User: What is the target, and where is the site?

Advisor: It is a gamma carbonic anhydrase family protein from Chloroflexota. The site combines a helical stretch near the C-terminus with neighbouring strands and loops.

User: The binder is a 117-residue nanobody, and each chain is numbered sequentially.

Target: MPRIADSTLVSETAYVIGDVEIGENSSVWHGAVIRGDLGEGQIGAGMRIGSGTHIEDNAVVHSATAIGNNVVIGHGAVVEAFKVGDNVLIGNNATLMATSEVGNFCVVAAGAVVLPGMRIPDRSFVVGAPAQIKGEVSAEHIEHMRLTRSLMAALAEEYKKDRSPVQRPE

Starting nanobody: QVQLQESGGGLVQPGGSLRLSCAASGSTFSTGPMGWYRQAPGKQRELVAAISSSGVTAYADSVKGRFTISRDNAKNTVYLQMNSLKPEDTAVYYCTALDEETVDSYWGQGTQVTVSS

A model of the two together, with the target as the first chain:
């Protein structure tokens, strides 16, 4: 039975099942699938998703055991990594394959494919299929990830209070 | 290439108002999130306000109720209306824009805002 903090938005069309914990002020968006049902034999390795983490539309989180705080998992991304650290941006349609690990303050570009067993150090900027480390994440990238999370958090609060479509005319 | 140009900074007395503008130019700029950061002397740069392409806004707690961010997508311009200014708002204000596809970020050179008697 999932344990999800009261402050976290879970879309009515998201599917969250199994041994899953989700921290405070996170969001799980439309059509996202989070399955904690393949790690039951790994005591202490249940699916853990941190606080301030946003899982966008149609993303799939499966086989992952830990996703940190302040992570954005982009639209349609597939996350099967053992670990994703804190303050990470995973781009739209990126794939983190089983047994991979991503450190803190990383950016995985849209469409990148992180292969099994690949270990991405902290502050890595990663692109391509198969993924390659192209450089370090700059302080400016980190601030933009914060900006993005601030907007996601604001949108989640509007959704919870209003239950209105997210693209209302102003 | 995308270039951001801030304007509207200056010296103002406590309680006054300023309106910052930031125009984006460039042939490849898409309509991604935009925002304002500020950096006071000796302090880290901090997010002040952000706005998505669809108009969703977010604000730092220290400016809620006093500052309003808005954008005009046709002009690729973001605005920050700053009311009830306090000495603590004194900083260089930077406009920023994010390209969501490449995760590239663009920053202006900054505009000084000084709030003092």
């Amino acid at each position: 039975m999932p344990r999800i903090a009261d402050s976290t938005l879970v879309s009515e069309t998201a599917y969250v099942i199994g041994d899953v914990e989700i921290g405070e002020n996170s969001s799980v968006w439309h059509g996202a699938v989070i399955r904690g049902d393949l790690g039951e034999g790994q005591i202490g390795a249940g699916m853990r998703i941190g606080s301030g983490t946003h899982i966008e539309d149609n993303a799939v989180v499966h086989s992952a055991t830990a996703i940190g705080n302040n992570v954005v998992i982009g639209h349609g991304a597939v996350v099967e990594a053992f670990k994703v650290g804190d303050n990470v941006l995973i781009g739209n349609n990126a794939t983190l394959m089983a047994t991979s690990e991503v450190g803190n303050f990383c950016v995985v570009a849209a469409g990148a494919v992180v292969l099994p067993g690949m270990r991405i150090p902290d502050r890595s900027f990663v692109v391509g299929a198969p993924a390659q480390i192209k450089g370090e994440v700059s302080a400016e990238h980190i601030e933009h990830m914060r900006l993005t999370r601030s907007l996601m958090a604001a949108l989640a609060e509007e959704y919870k209070k209003d239950r209105s479509p997210v693209q209302r005319p102003e | 290439q995308v270039q951001l140009q801030e304007s509207g900074g200056g010296l103002v007395q406590p309680g006054g108002s300023l309106r910052l503008s930031c125009a984006a130019s460039g042939s490849t700029f898409s309509t991604g999130p935009m925002g304002w950061y500020r950096q006071a002397p000796g302090k880290q740069r901090e997010l002040v306000a952000a706005i998505s392409s669809s108009g969703v806004t977010a604000y730092a707690d220290s400016v809620k109720g006093r500052f309003t961010i808005s954008r005009d997508n046709a002009k690729n311009t973001v605005y920050l209306q700053m009311n009830s200014l306090k000495p603590e708002d004194t900083a260089v204000y930077y406009c920023t824009a994010l390209d969501e596809e490449t995760v590239d970020s663009y920053w202006g050179q900054g505009t000084q805002v000084t709030v003092s008697s």

How do they meet?

Advisor: Every structure and effect here comes from computer prediction, with nothing measured in a lab. The binder's Pro33, Leu47 and Ala50 surround target Leu147, with Pro33 and Ala50 also reaching Leu151. Binder Tyr37 and Trp107 meet target Glu143, while CDR3 extends toward the strands. Each design is compared with the baseline, the best so far, whose substitutions carry forward.

User: What does A50I do?

Advisor: It is expected to hurt badly. Binder Ala50, in CDR2, nestles against target Leu147 and Leu151, and with isoleucine no reliable pose emerges. A hydrophobic patch might seem to invite more bulk, but there is probably no room.

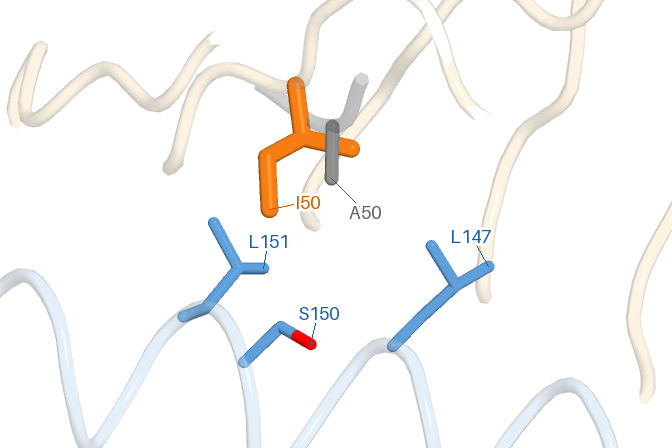
A50I near target Leu147, Ser150 and Leu151, with the old side chain gray, the new one orange and target residues blue. The close-ups each come from a single predicted structure, whose polar contacts are dashed; a bond that most other predictions lack is treated as absent in the text.

User: And A50F+T102Y?

Advisor: This pair is also expected to hurt a great deal. Phenylalanine replaces that alanine, tyrosine replaces a CDR3 threonine grazing target Phe125, and the docking becomes uncertain. Crowding at 50 is plausible, though neither substitution is isolated.

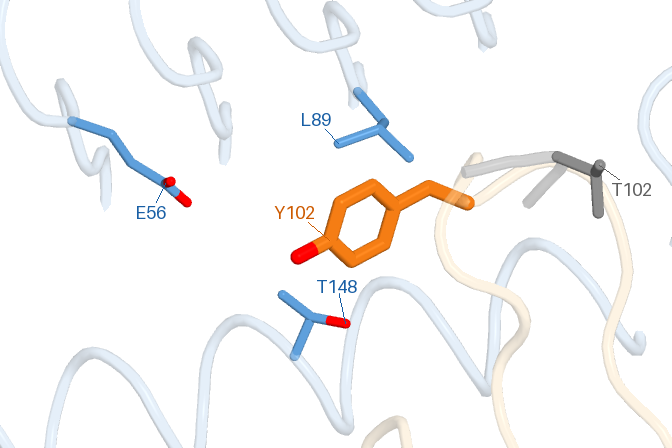
T102Y with target Glu56, Leu89 and Thr148.

User: What about S105L+Y106L?

Advisor: The design is expected to hurt binding. In CDR3, Ser105 lightly touches target Glu140 and His144, while Tyr106 has no consistent partner. The double leucine variant cannot be placed reliably, so the cause stays open.

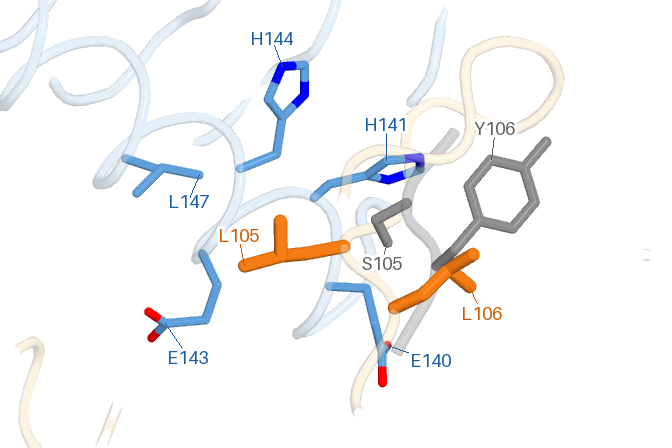
S105L+Y106L with target Glu140, His141, Glu143 and His144.

User: How does S54R fare?

Advisor: It is expected to make little difference, so the baseline stays. Neither serine nor arginine at this CDR2 position holds a contact with the target, which may be why the added charge is tolerated.

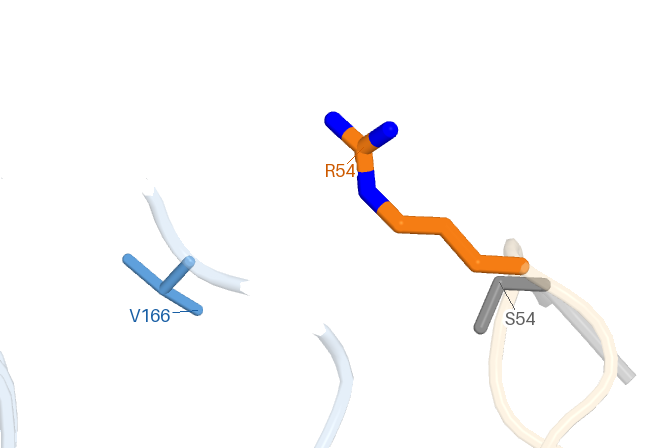
S54R with target Val166.

User: What happens with A50L+A97H?

Advisor: Expect it to hurt severely. Binder Ala97 in CDR3 has no regular target contact, whereas Ala50 adjoins both target leucines. No dependable complex results, which fits a tight space at 50, although the histidine could contribute.

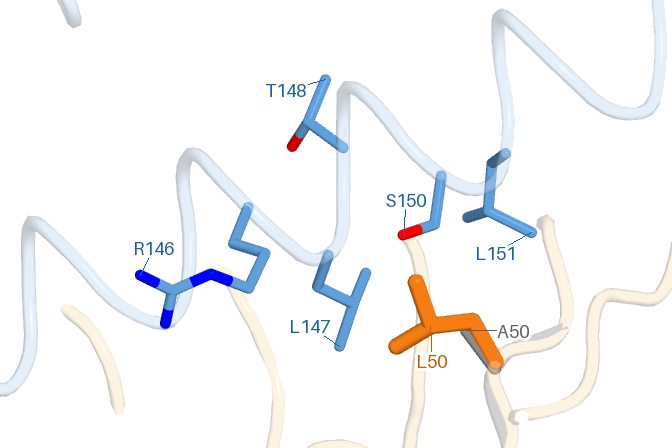
A50L with target Leu147, Ser150 and Leu151.

User: And P33L+A97D?

Advisor: These are expected to hurt. Binder Pro33, in CDR1, lies against target Leu147 and Leu151, and the variant's placement is unclear. Leucine keeps the hydrophobic character but loses the rigid ring, while aspartate at 97 might disturb the base of CDR3.

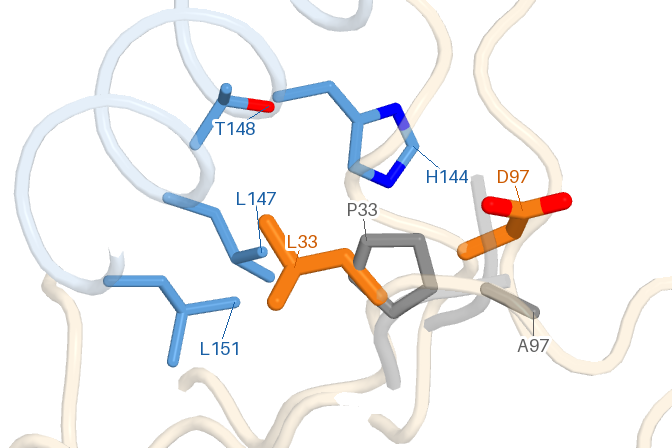
P33L+A97D with target His144, Leu147 and Leu151.

User: What does P33Y+L98N do?

Advisor: It too is expected to hurt. Tyrosine puts a large ring where proline meets the target leucines, and polar asparagine replaces the CDR3 leucine resting on target His144. Either could explain why the pose becomes doubtful.

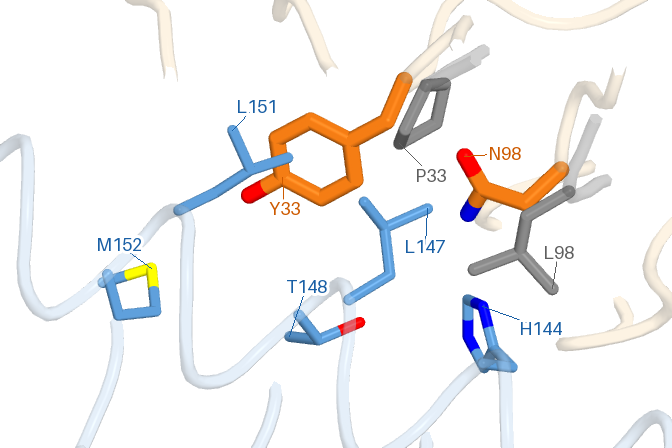
P33Y+L98N with target His144, Leu147 and Leu151.

User: How about G35E+T57F?

Advisor: The pair is expected to hurt heavily, leaving no trustworthy pose. Binder Gly35 in CDR1 just reaches target Leu147, and Thr57 in CDR2 skims target Leu151 and Ala154. Glutamate may force charge and bulk against a hydrophobic surface, but the phenylalanine cannot be ruled out.

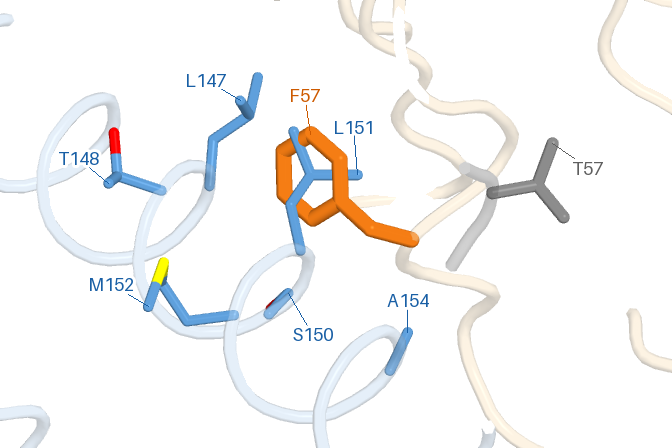
T57F with target Leu147, Leu151 and Ala154.

User: And S52R+L98K?

Advisor: Together they are expected to hurt sharply. Binder Ser52 in CDR2 brushes target Leu151, and Leu98 leans on target His144. The variant finds no convincing placement, perhaps because long, charged side chains suit these close contacts poorly.

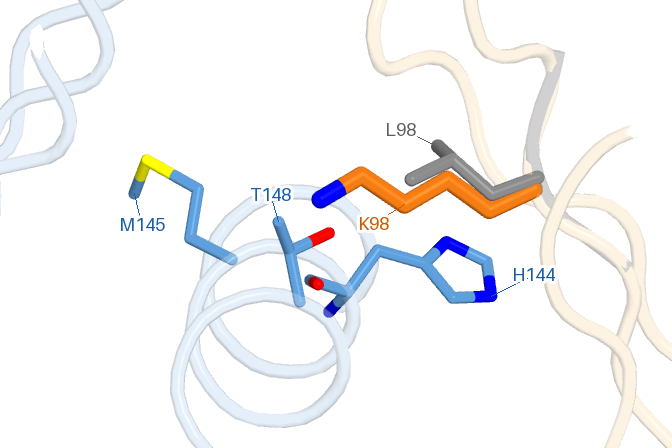
L98K with target His144, Met145 and Thr148.

User: What comes of P33T+T57E?

Advisor: It is expected to hurt greatly. Both substitutions add polarity beside target Leu151, and the docking is unresolved. Every replacement of binder Pro33 so far loses, but always with a companion substitution, so the proline's importance remains an inference.

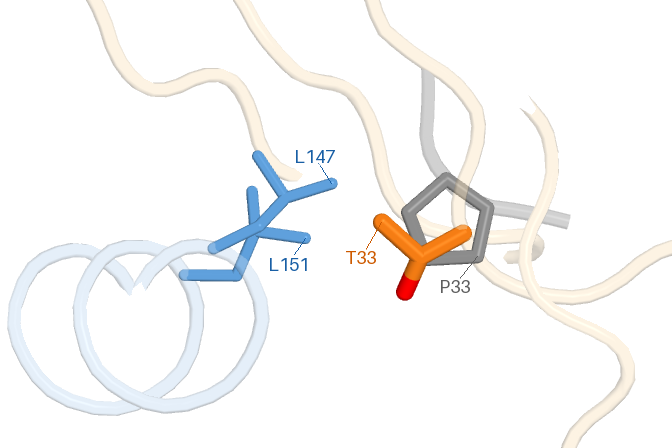
P33T with target Leu147 and Leu151.

User: What about A50M?

Advisor: This is expected to hurt badly on its own. Even flexible methionine yields no credible pose where alanine fits against target Leu147 and Leu151. With isoleucine, leucine and phenylalanine also in losing designs, size is the likeliest problem.

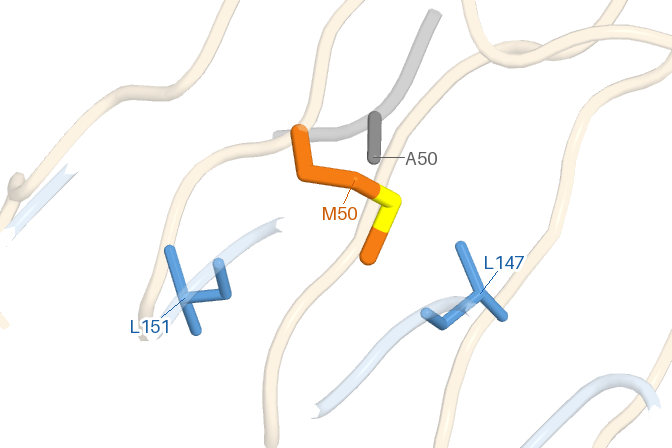
A50M with target Leu147 and Leu151.

User: And T96Q?

Advisor: The substitution is expected to hurt. Binder Thr96, at the base of CDR3, makes only glancing contact with target Leu147. Glutamine leaves the binding mode uncertain, possibly because it is too long for that space.

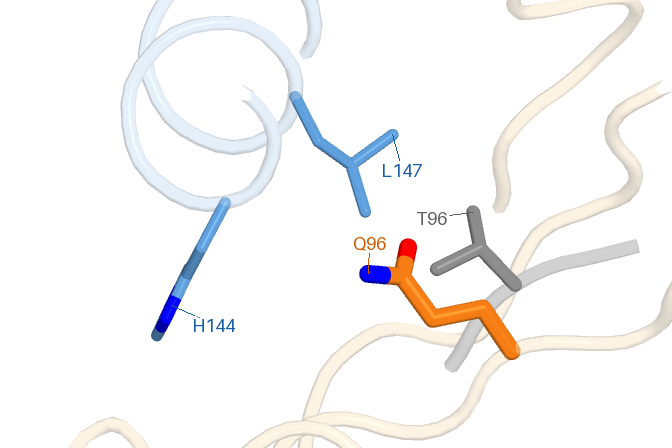
T96Q with target His144 and Leu147.

User: How does Y106I fare?

Advisor: It is expected to hurt, and the modelled pose becomes unreliable. Binder Tyr106 has no lasting target contact, so the interface does not explain this. The aromatic ring may help support CDR3.

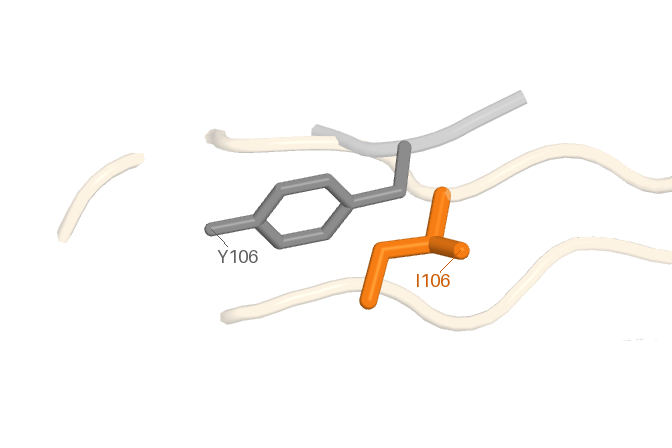
Y106I, with no target residue close enough to be drawn.

User: What does L98F+E100R do?

Advisor: This design is expected to help, and it becomes the baseline. Binder Phe98 keeps leucine's contact with target His144 and also reaches Leu89. Where Glu100 has no stable partner, Arg100 forms a salt bridge with target Glu56 and lies along Thr148. Binder Val103 also gains contact with target Phe125 and a hydrogen bond from its own backbone to target His141. A broader ring and a complementary charge both make chemical sense, but their contributions cannot be separated.

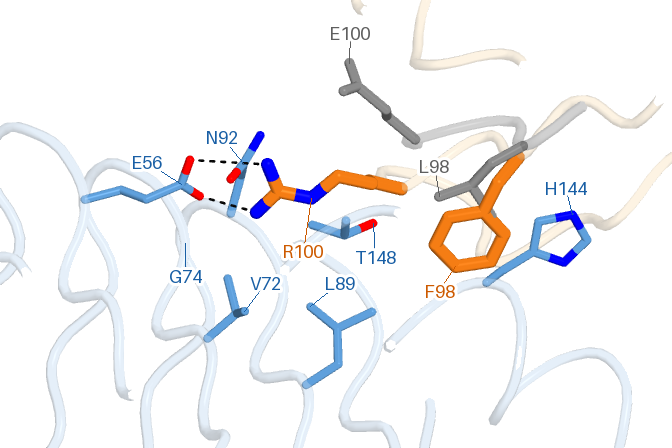
L98F+E100R with target Glu56, Leu89, His144 and Thr148.

User: And V103Y?

Advisor: It is expected to leave binding about the same, so valine stays. Like valine, this CDR3 tyrosine contacts target Val107, Ala109 and Phe125 and keeps the backbone hydrogen bond to His141. It adds contact with target Leu89 and a hydrogen bond to the Ala110 backbone. Binder Ala58 gains target Leu151, but binder Val56 loses target Ala154 and Arg100 loses target Thr148. Gains and losses may cancel.

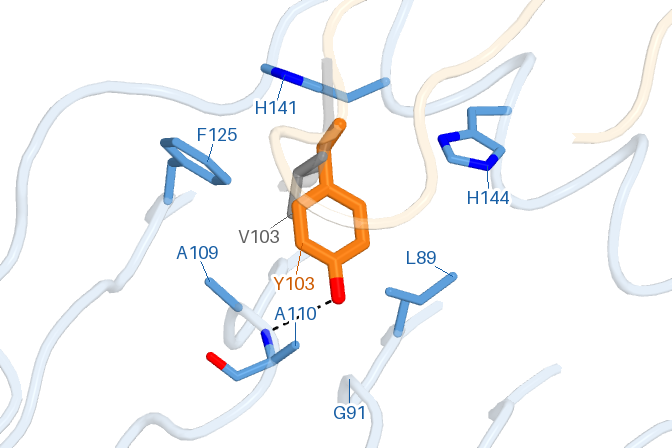
V103Y with target Leu89, Ala109, Ala110, Phe125 and His141.

User: What about I51Y+V56Y?

Advisor: Expect these to hurt a great deal. In CDR2, Ile51 only grazes target Leu151, while Val56 sits against target Ala154 and Leu155. With tyrosines there, no clear pose survives; they may crowd the helix or distort the loop.

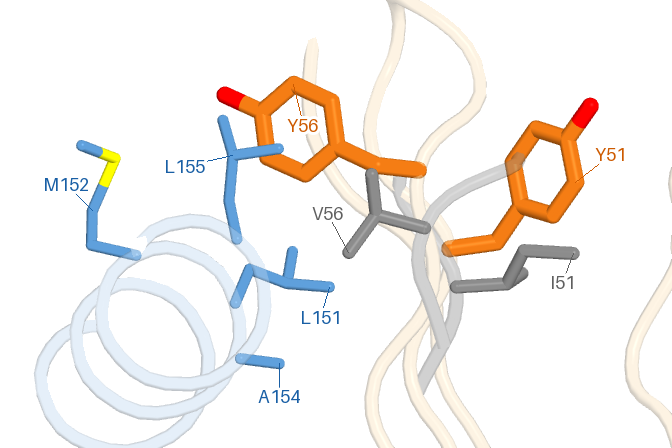
I51Y+V56Y with target Leu151, Ala154 and Leu155.

User: How does V56T+V103A fare?

Advisor: The pair is expected to help and joins the baseline. Binder Thr56, shaped much like valine, still meets target Ala154 and Leu155. Binder Ala103 gives up side-chain contact with target Val107, Ala109 and His141, but retains Phe125 and the backbone hydrogen bond to His141. The contacts do not explain the gain, and neither substitution can take sole credit.

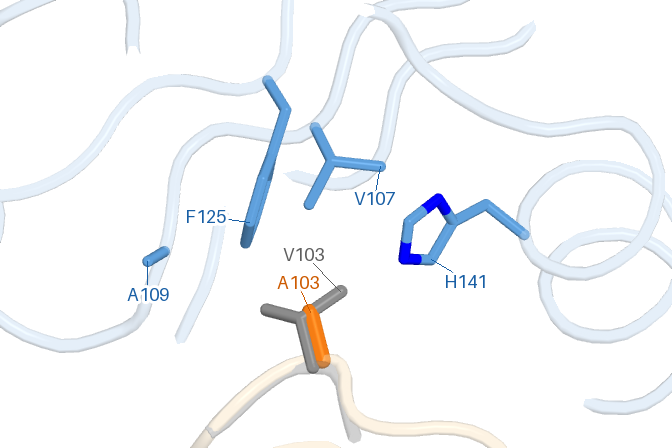
V103A with target Val107, Ala109, Phe125 and His141.

User: And A58I?

Advisor: It is expected to help, giving a new baseline. In CDR2, Ala58 contacts target Ser150, whereas isoleucine spans Ser150 and Leu151, probably filling spare room with hydrophobic surface. Binder Ser105 gains a hydrogen bond to target His144, and binder Tyr37's hydrogen bond shifts from the backbone of target Glu143 to its side chain. The same alanine-to-isoleucine exchange thus fares very differently at 50 and 58.

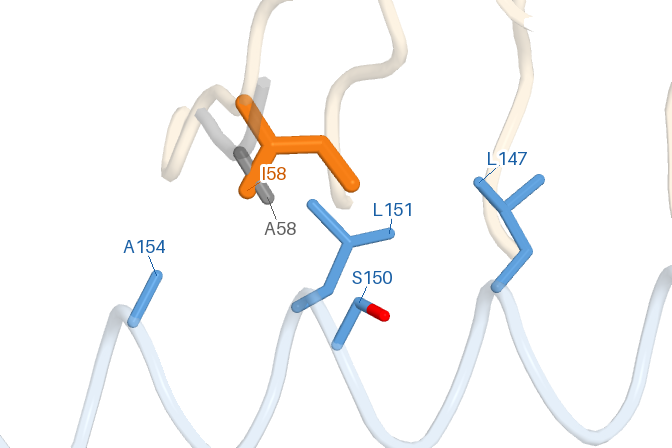
A58I with target Leu147, Ser150, Leu151 and Ala154.

User: Where does that leave the nanobody?

Advisor: The best design carries V56T+A58I+L98F+E100R+V103A. It is predicted to be far better than the start, with a confidently modelled interface.

Final nanobody: QVQLQESGGGLVQPGGSLRLSCAASGSTFSTGPMGWYRQAPGKQRELVAAISSSGTTIYADSVKGRFTISRDNAKNTVYLQMNSLKPEDTAVYYCTAFDRETADSYWGQGTQVTVSS

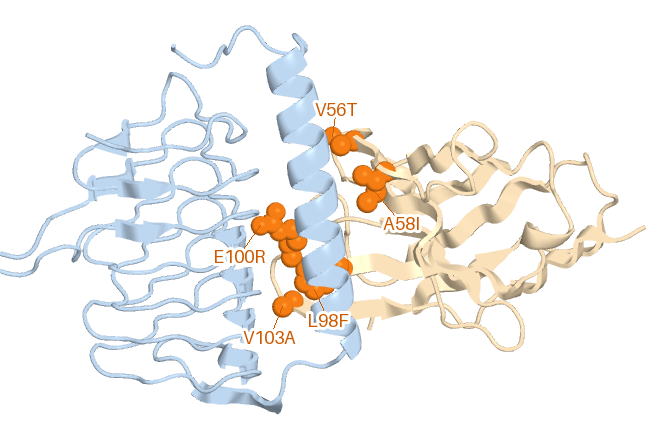
The whole final complex, with the target pale blue, the binder pale orange and side chains that differ from the start as orange spheres.

User: What does this target want from a binder?

Advisor: The predictions favor a close, largely hydrophobic fit over target Leu147 and Leu151. That means a small alanine at binder position 50, flanked by Pro33, Leu47 and Ser52, with a larger isoleucine at 58. A compact residue such as threonine at 56 meets target Ala154 and Leu155, while framework Tyr37 and Trp107 engage target Glu143 and Glu140 respectively.

In CDR3, they favor aromatic Phe98 against target Leu89 and His144, together with positively charged Arg100 facing target Glu56. Short, polar Thr96 and Ser105 hydrogen-bond to target His144. Binder Glu101 and Ala103 use their backbones to hydrogen-bond with target Ala110 and His141 respectively, and position 103 does not appear to need a large side chain.

They argue against enlarging binder position 50, putting glutamine at 96 or swapping Tyr106 for an aliphatic residue. Less certainly, since the evidence comes from paired substitutions, they disfavor replacing Pro33, placing polar or charged residues at 98, and adding charge or large rings at 35, 51, 52, 56 or 57, along the target helix.